Reshaping a minibinder for a Flavobacterium DUF6908 protein

The starting design was a 72-residue minibinder that laid two helices and a connecting loop against its target, a DUF6908 domain-containing protein from an unclassified Flavobacterium. Every structure and binding outcome here came from computation, and none from experiment.

The target sequence, possibly a single domain of the protein: METLNTKSRTIFCALIERMGTLDYLKFTNEPMMPLVIEYLNLTISTRFGKGKLYSLCHYFKQNGDQMQDPEMCFIVVDNRTEANSDIDLVSIIPYMFQQALGGIYQESIRFENFKIAEINEKIQRDHTLFADFWLRNIFESGYLDEKM

The starting binder: RSRRRRRRRRRRRILLVFIAYRFGLYQQLVRRYAEVVENGDEVDEDGFTLDDLETLMRIVYERMMSLVGQLP

Predicted structure:
Amino acid sequence: METLNTKSRTIFCALIERMGTLDYLKFTNEPMMPLVIEYLNLTISTRFGKGKLYSLCHYFKQNGDQMQDPEMCFIVVDNRTEANSDIDLVSIIPYMFQQALGGIYQESIRFENFKIAEINEKIQRDHTLFADFWLRNIFESGYLDEKM
Amino acid sequence: RSRRRRRRRRRRRILLVFIAYRFGLYQQLVRRYAEVVENGDEVDEDGFTLDDLETLMRIVYERMMSLVGQLP
């Protein structure tokens, strides 16, 4: 089971920080697609600790309709405290990818009884590599830039 | 011109935009791969190995081709 790299964990934590107390936040970056982060209101037990489930989703507008492309879901285990804010205390594990255009849906981790039950290691590695690439592109595209 | 025909043209244009976007991602990965090879580095600017970059190129290419398959 692979986890996101340090740059990705930093970027993802910054997205969560922007949410504050909200369970949903939309980032706009015209003319690029909006980005949505959502807390899924579920906690899962992992070997790293208890993780909260999040969705990260790009979507575009087509004739007034919003289309998801892509969406990924993540287990976020944040063991940081006020006394220790080291990003190495954060583990982020991608577990789902979907792309509405093209009809792609992949689950790399199956949950049962609020725990990890099965992992497809090959698909989960692909999810982790792509999420690292995608989060870097999100950052470089300016979605976290002040204002705008 | 019919409303149905106009909607099909708009959908095709959007698909082509997303195909082009993924082709741009693919080209970026090819550039990073070439730079790692040229510089004799172990990893690129983000810590990806040559094997990682090849895997990402496959992933992006496969996802791009799924969109191409939806073109009329």

On the binder's first helix, Phe18 rested against target Met33, Phe60 and Leu101, while Arg22 formed a salt bridge with target Asp69. From the loop, Asp46 paired with target Lys7 and Arg136. The second helix set Leu56 against a greasy patch on a target helix, made of Leu129, Phe130 and Phe133. Each candidate was built from the best design so far, the current lead, and compared with it.

The first candidate carried p.Arg63Ala, removing a long second-helix side chain that lay against target Phe97, Ile104 and Phe130. The predicted interaction gained strength, and this became the current lead. Ala63 made a backbone hydrogen bond to target Gln99, and binder Tyr21 picked up target Met33 and His58. A bulky, charged residue had probably suited its hydrophobic surroundings poorly.

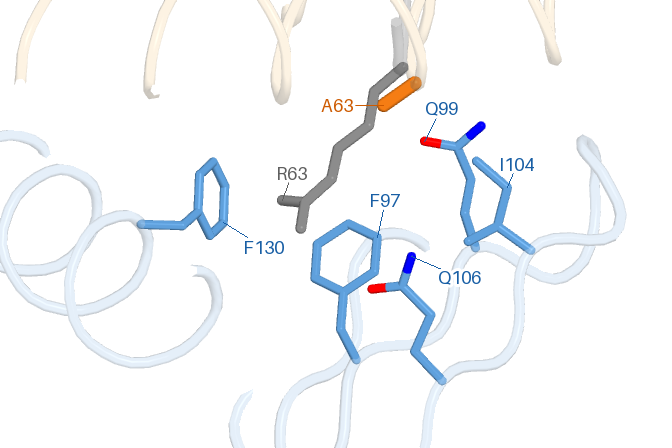
The p.Arg63Ala site, with the old side chain gray, the new one orange, and target residues including Phe97, Gln99 and Phe130 blue. Each close-up shows one of several predicted models, with close polar atoms joined by dashes; the text follows the consensus of the predictions, so the two can differ.

Next, p.Val17Tyr enlarged a first-helix residue that touched target Met33 and Phe60. The binder was predicted to match the current lead, which stayed in place. Tyrosine kept only the Met33 contact, so its ring apparently added little.

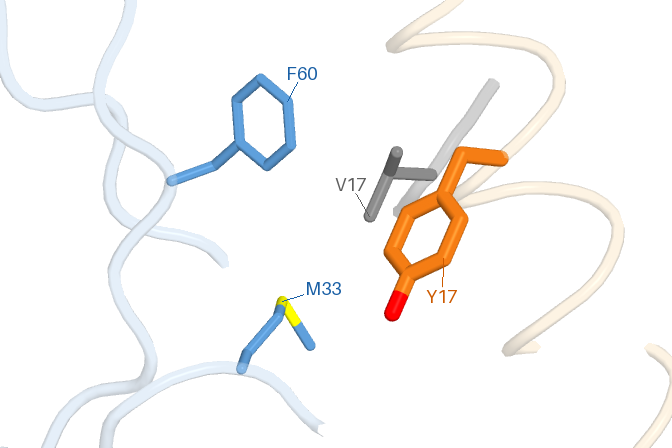
The p.Val17Tyr replacement beside target Met33 and Phe60.

Two first-helix replacements came together, p.Tyr21Met and p.Leu25Phe. Tyr21 had touched target Met33 and hydrogen-bonded to His58 and Trp134, while Leu25 met target Phe133 and Asn137. The pair appeared beneficial to predicted binding and was carried forward. Met21 retained only Met33, Phe25 kept both partners, and binder Ile59 lost target Phe130. Better hydrophobic fit may have outweighed the lost hydrogen bonds, though neither replacement could be credited alone.

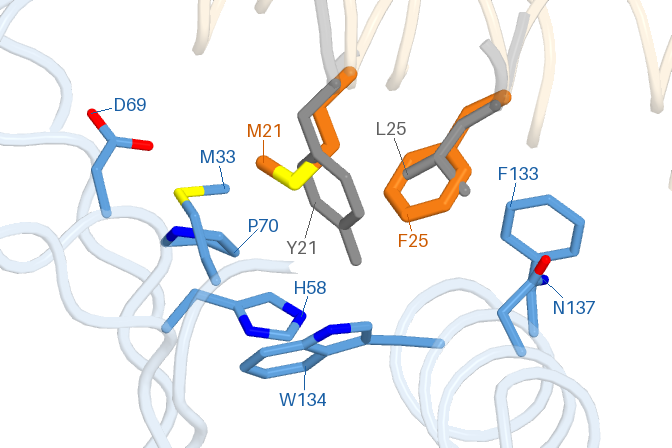
The p.Tyr21Met and p.Leu25Phe replacements among target residues including Met33, His58, Phe133 and Trp134.

Another candidate combined p.Arg22Lys with p.Leu56Phe. Arg22 had bonded to target Asp69 and Gln99, and Leu56 sat on target Leu129, Phe130 and Phe133. Here the replacements sharply lowered predicted binding and were discarded. The binder could not be placed reliably on the target, leaving no contacts to show which change was responsible.

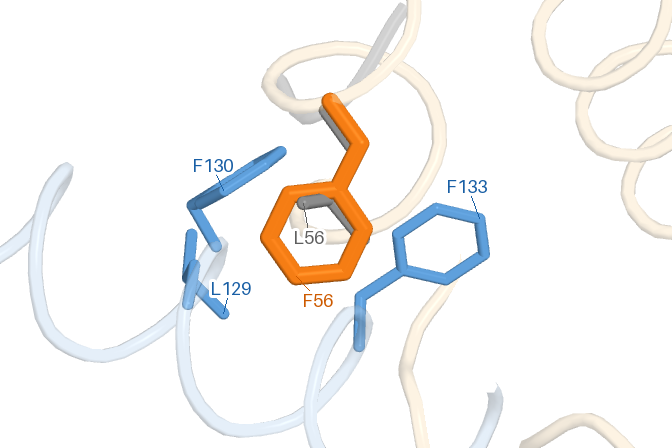
The p.Leu56Phe replacement, overlaid on the earlier design's pose, with target Leu129, Phe130 and Phe133.

Near the binder's C-terminus, p.Gln70Asn shortened a side chain that only grazed target Leu101 and Gly102. The computed outcome was essentially no change, and glutamine stayed. Asn70 was just as peripheral, and the loss of binder Ser66's hydrogen bond to target Gln99 seemed to cost little.

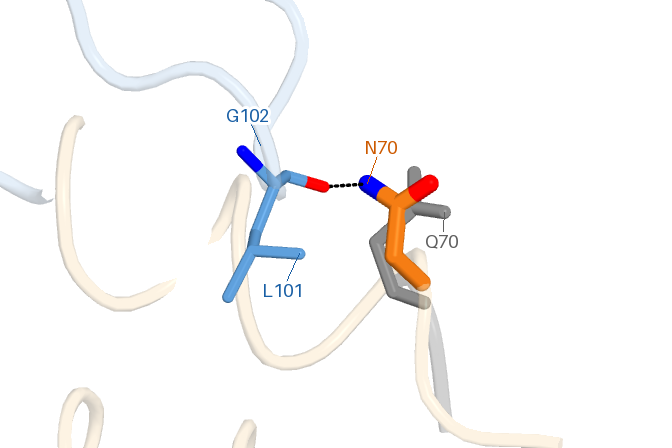
The p.Gln70Asn replacement near target Leu101 and Gly102.

The binder was then altered by p.Val17Leu and p.Thr55Ser. Val17 by now only brushed target Met33, while Thr55 leaned on target Leu129. The modelled grip stayed about as it was, and neither was adopted. Leu17 found no consistent partner and Ser55 skimmed target Arg125 and Leu129, suggesting that neither position bore much load.

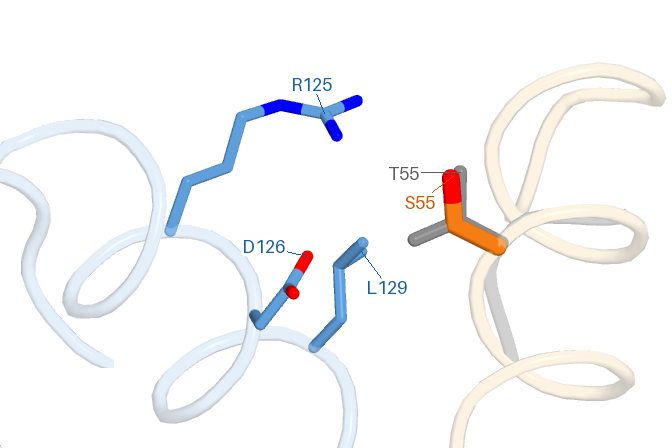
The p.Thr55Ser replacement with target Arg125, Asp126 and Leu129.

In the second helix, p.Leu67Asp put an acid where leucine had nestled against target Gln99 and Leu101. The predicted interaction lost strength, so leucine remained. Asp67 hydrogen-bonded to Gln99 but sat close to target Asp69, and binder Phe18 lost target Leu101. Repulsion between the acids and reduced hydrophobic contact probably outweighed the new bond.

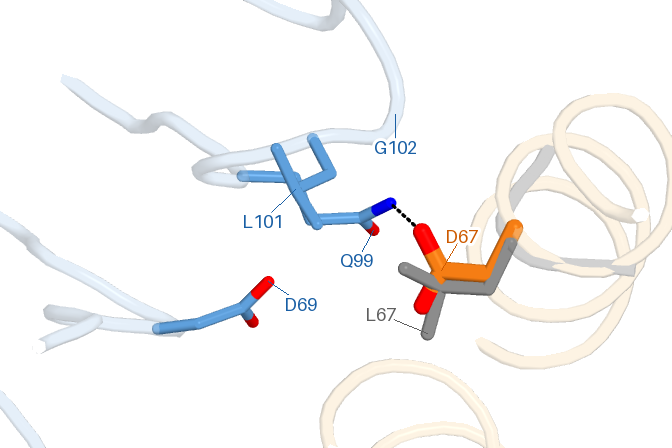
The p.Leu67Asp replacement with target Asp69, Gln99 and Leu101.

The next candidate paired p.Arg11Leu with p.Ile59His. Arg11 had scarcely reached target Leu101, and Ile59 lay against target Asp126. This binder was predicted to underperform the current lead by a wide margin and was dropped. Leu11 remained marginal, while His59 traded Asp126 for target Phe97 and Phe130. Partly burying a polar ring there may have been costly, but the histidine was never tested alone.

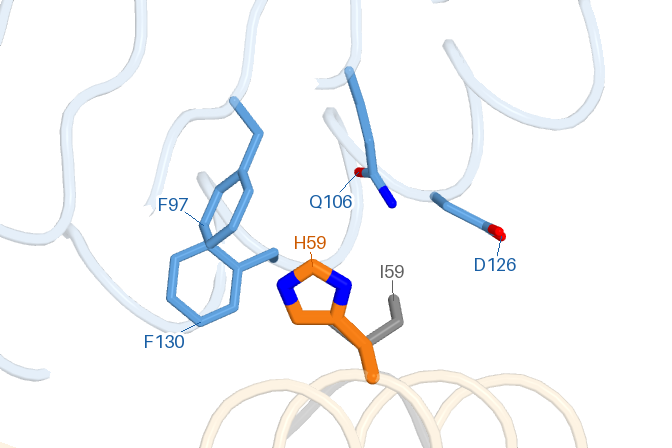
The p.Ile59His replacement with target Phe97, Asp126 and Phe130.

With p.Asp52Glu, a second-helix acid that paired with target Arg125 and touched Leu129 grew by one carbon. This appeared inconsequential for predicted binding and was not retained. Glu52 kept Leu129 but lost the salt bridge, which hinted that the charge pair contributed little.

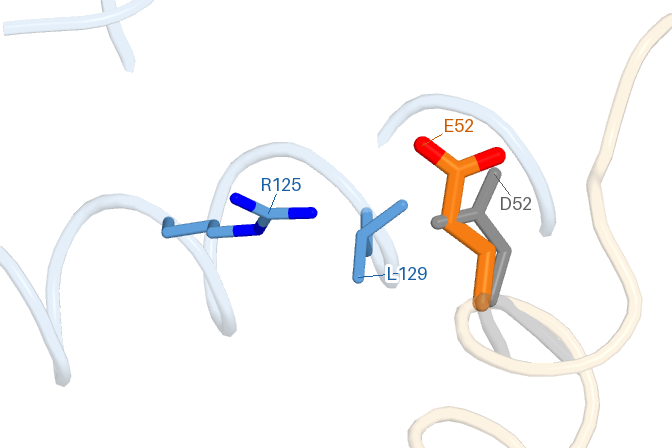
The p.Asp52Glu replacement beside target Arg125 and Leu129.

Then p.Arg22Lys was tried alone, where arginine had a salt bridge to target Asp69 and a hydrogen bond to Gln99. Here the replacement raised predicted binding and joined the current lead. Lysine made both bonds too, and binder Val17 regained target Met33, so the contacts hardly explained the gain. The result did suggest that the earlier paired failure involved Phe56, perhaps too bulky for its site.

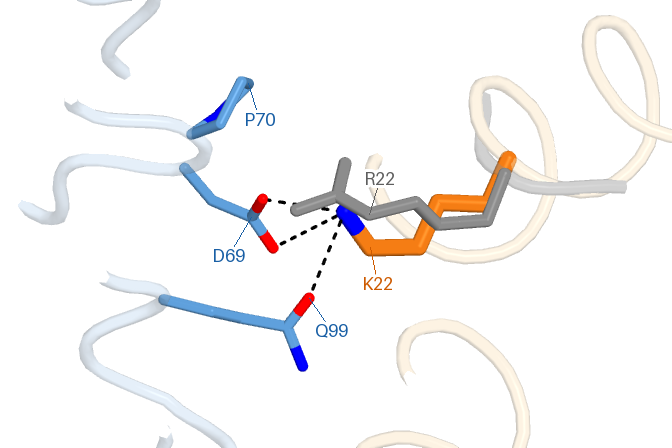
The p.Arg22Lys replacement with target Asp69, Pro70 and Gln99.

In the first helix, p.Phe18Tyr added a hydroxyl to a ring surrounded by target Met33, Phe60, Asp69 and Leu101. The outcome for computed binding was a steep decline, and phenylalanine stayed. Tyr18 had the same neighbors, although binder Val17 and Val60 lost target Met33 and Phe130, respectively. A plausible reason was that the hydroxyl had to shed water without gaining a hydrogen-bond partner.

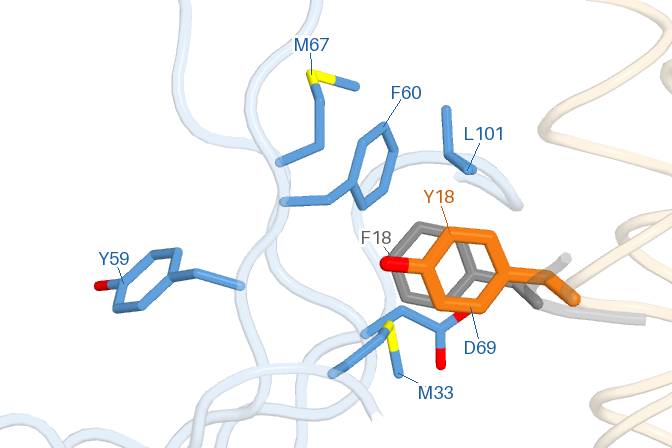
The p.Phe18Tyr replacement among target Met33, Phe60, Asp69 and Leu101.

The binder was next altered by p.Phe25Tyr, adding a hydroxyl to the ring against target Phe133 and Asn137. Its predicted grip was about the same, and the current lead stood. Tyr25 kept both contacts, so this site seemed more accommodating than position 18.

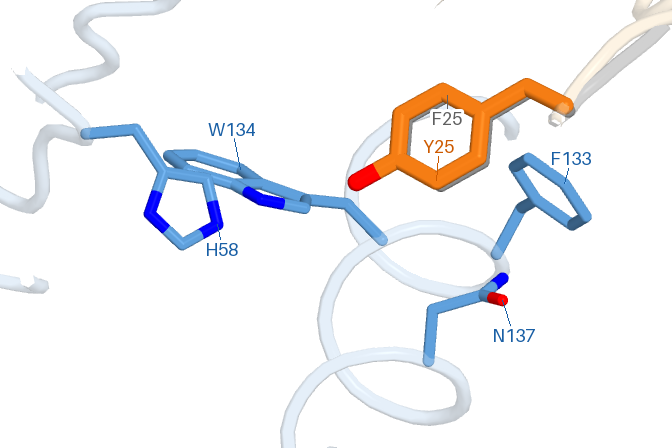
The p.Phe25Tyr replacement with target His58, Phe133, Trp134 and Asn137.

The replacement p.Ile14Gly removed a first-helix side chain that rested on target Phe60. The modelled interaction roughly kept its strength, and isoleucine was left in place. Glycine hardly reached Phe60, implying that this contact was dispensable.

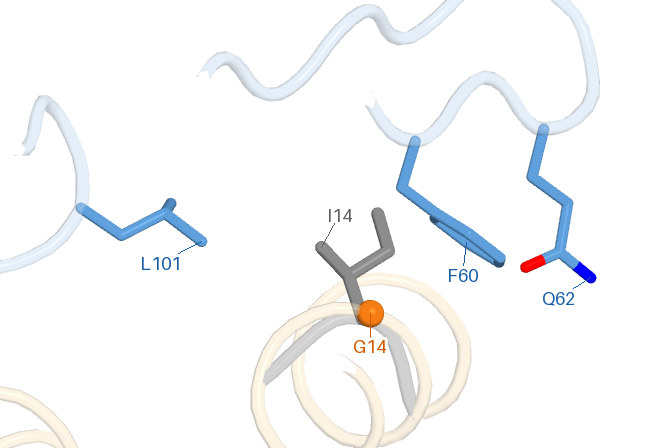
The p.Ile14Gly site with target Phe60, Gln62 and Leu101.

On the second helix, p.Ser66Ala changed a residue that hydrogen-bonded to target Gln99 and touched Ile104. The binder was predicted to match the current lead and was set aside. Alanine kept Ile104 without the bond, which may have been worth little more than serine's alternative bonds to water.

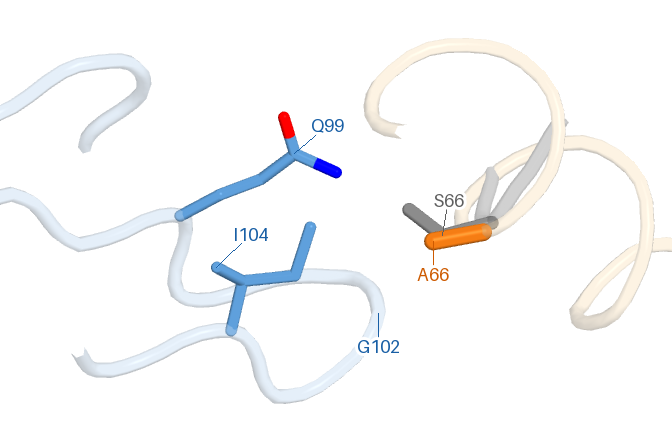
The p.Ser66Ala replacement with target Gln99, Gly102 and Ile104.

Next, p.Val60Trp put a large ring where valine had met target Phe130. It appeared detrimental to predicted binding and was rejected. Trp60 reached both Phe130 and Phe133 on the target, but binder Leu15 lost target Leu101, and binder Val17 and Met21 lost target Met33. The added bulk may have levered the first helix away.

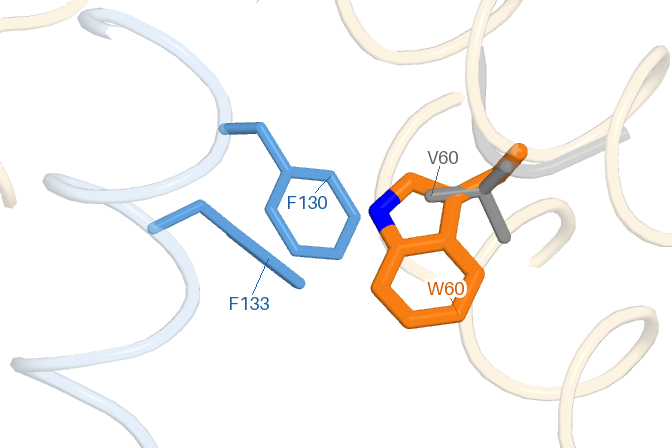
The p.Val60Trp replacement beside target Phe130 and Phe133.

Another candidate joined p.Leu15Met and p.Leu29Phe, at leucines touching target Leu101 and Phe133, respectively. Here the pair lowered computed binding, and both leucines stayed. Met15 only grazed Leu101. Phe29 held Phe133, but binder Gln28 lost that contact and its hydrogen bond to target Asn137. Looser packing at one site or crowding at the other could have been responsible.

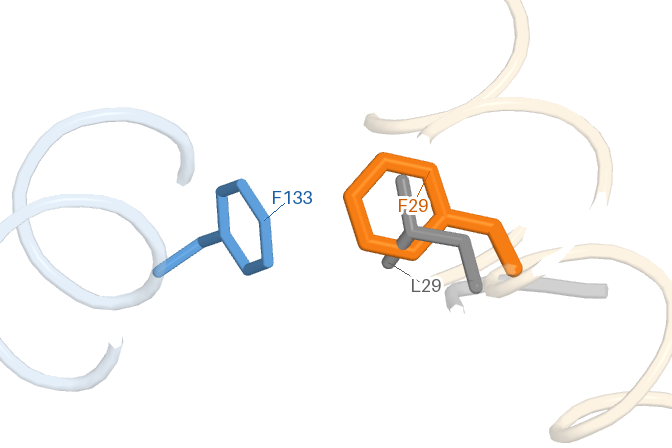
The p.Leu29Phe replacement against target Phe133.

With p.Lys22Tyr, a neutral aromatic replaced the lysine that paired with target Asp69 and hydrogen-bonded to Gln99. The outcome for predicted binding was an improvement, making this the current lead. Tyr22 lay against Asp69 and hydrogen-bonded to it. Binder Met21, Ile59 and Ser66 gained target Pro70, Phe130 and the Gly103 backbone, respectively, while binder Phe18 lost target Leu101 and binder Asp52 its salt bridge. Filling the space while still offering Asp69 a polar partner seemed to matter more than charge.

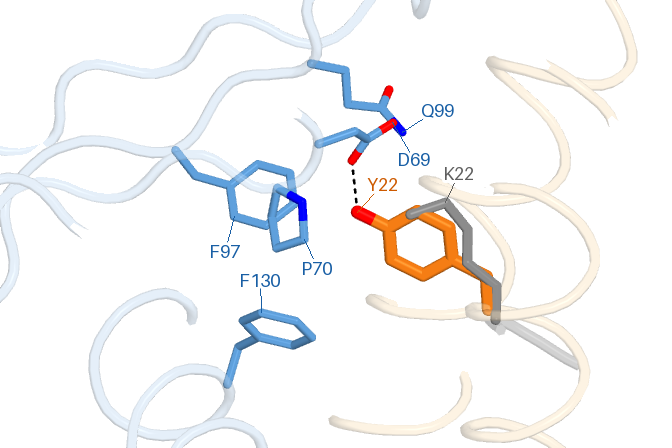
The p.Lys22Tyr replacement among target residues including Asp69, Pro70 and Gln99.

The binder was then altered by p.Leu15Ile and p.Phe25Met. Leu15 had touched target Leu101, and Phe25 target Phe133 and Asn137. The expected grip stayed about as it was, and neither was kept. Ile15 held Leu101, while Met25 kept Phe133 and exchanged Asn137 for target Phe130. Both sites seemed to accept these other hydrophobic shapes, though opposing effects could have cancelled.

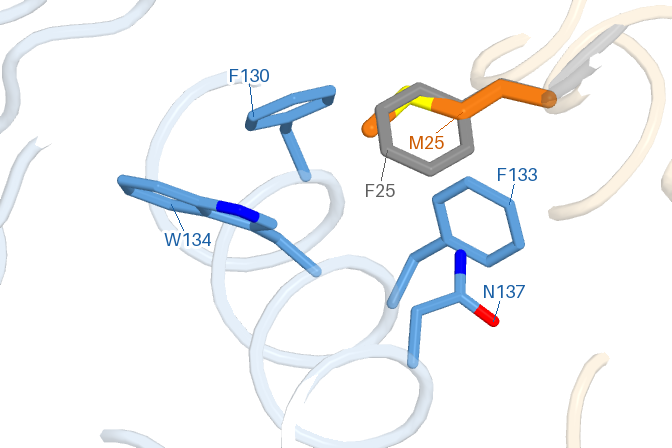
The p.Phe25Met replacement with target Phe130, Phe133, Trp134 and Asn137.

The best design overall carried p.Tyr21Met, p.Arg22Tyr (by way of lysine), p.Leu25Phe and p.Arg63Ala. Its predicted binding was far better than the starting design's, and its interface was modelled with confidence.

The final binder: RSRRRRRRRRRRRILLVFIAMYFGFYQQLVRRYAEVVENGDEVDEDGFTLDDLETLMRIVYEAMMSLVGQLP

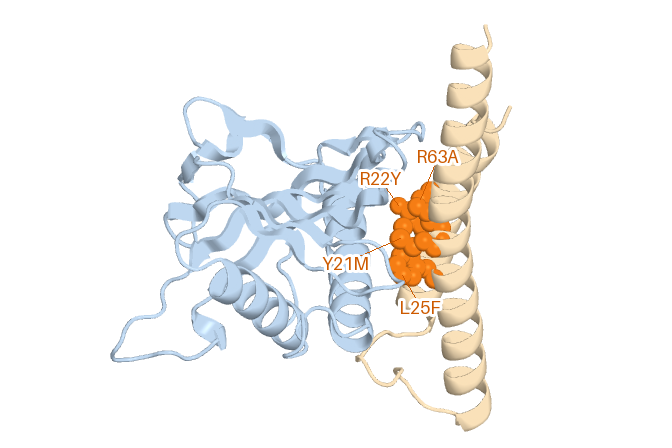
The final complex, with the target pale blue, the binder pale orange and side chains that differ from the start as orange spheres.

For this target, the predictions favored closely fitted hydrophobic side chains. On the binder's first helix, that meant phenylalanine at 18 against target Met33 and Phe60, and tyrosine at 22 bonding to target Asp69. Methionine at 21 and phenylalanine at 25 were favored as a pair, with some latitude at 25. On the second helix, they favored a small alanine at 63, valine at 60 and leucine at 67, and less directly supported keeping Leu56 and Ile59 against the target helix bearing Phe130. Binder positions 14, 17, 52, 55, 66 and 70 tolerated the changes tried, while the loop contacts from Asp46 and Phe48 went untested.

The predictions argued against a hydroxyl on binder Phe18, an acid at 67 near target Asp69, and tryptophan at 60. Phenylalanine at 56 or 29, histidine at 59 and methionine at 15 were also suspect, although each was seen only alongside another replacement.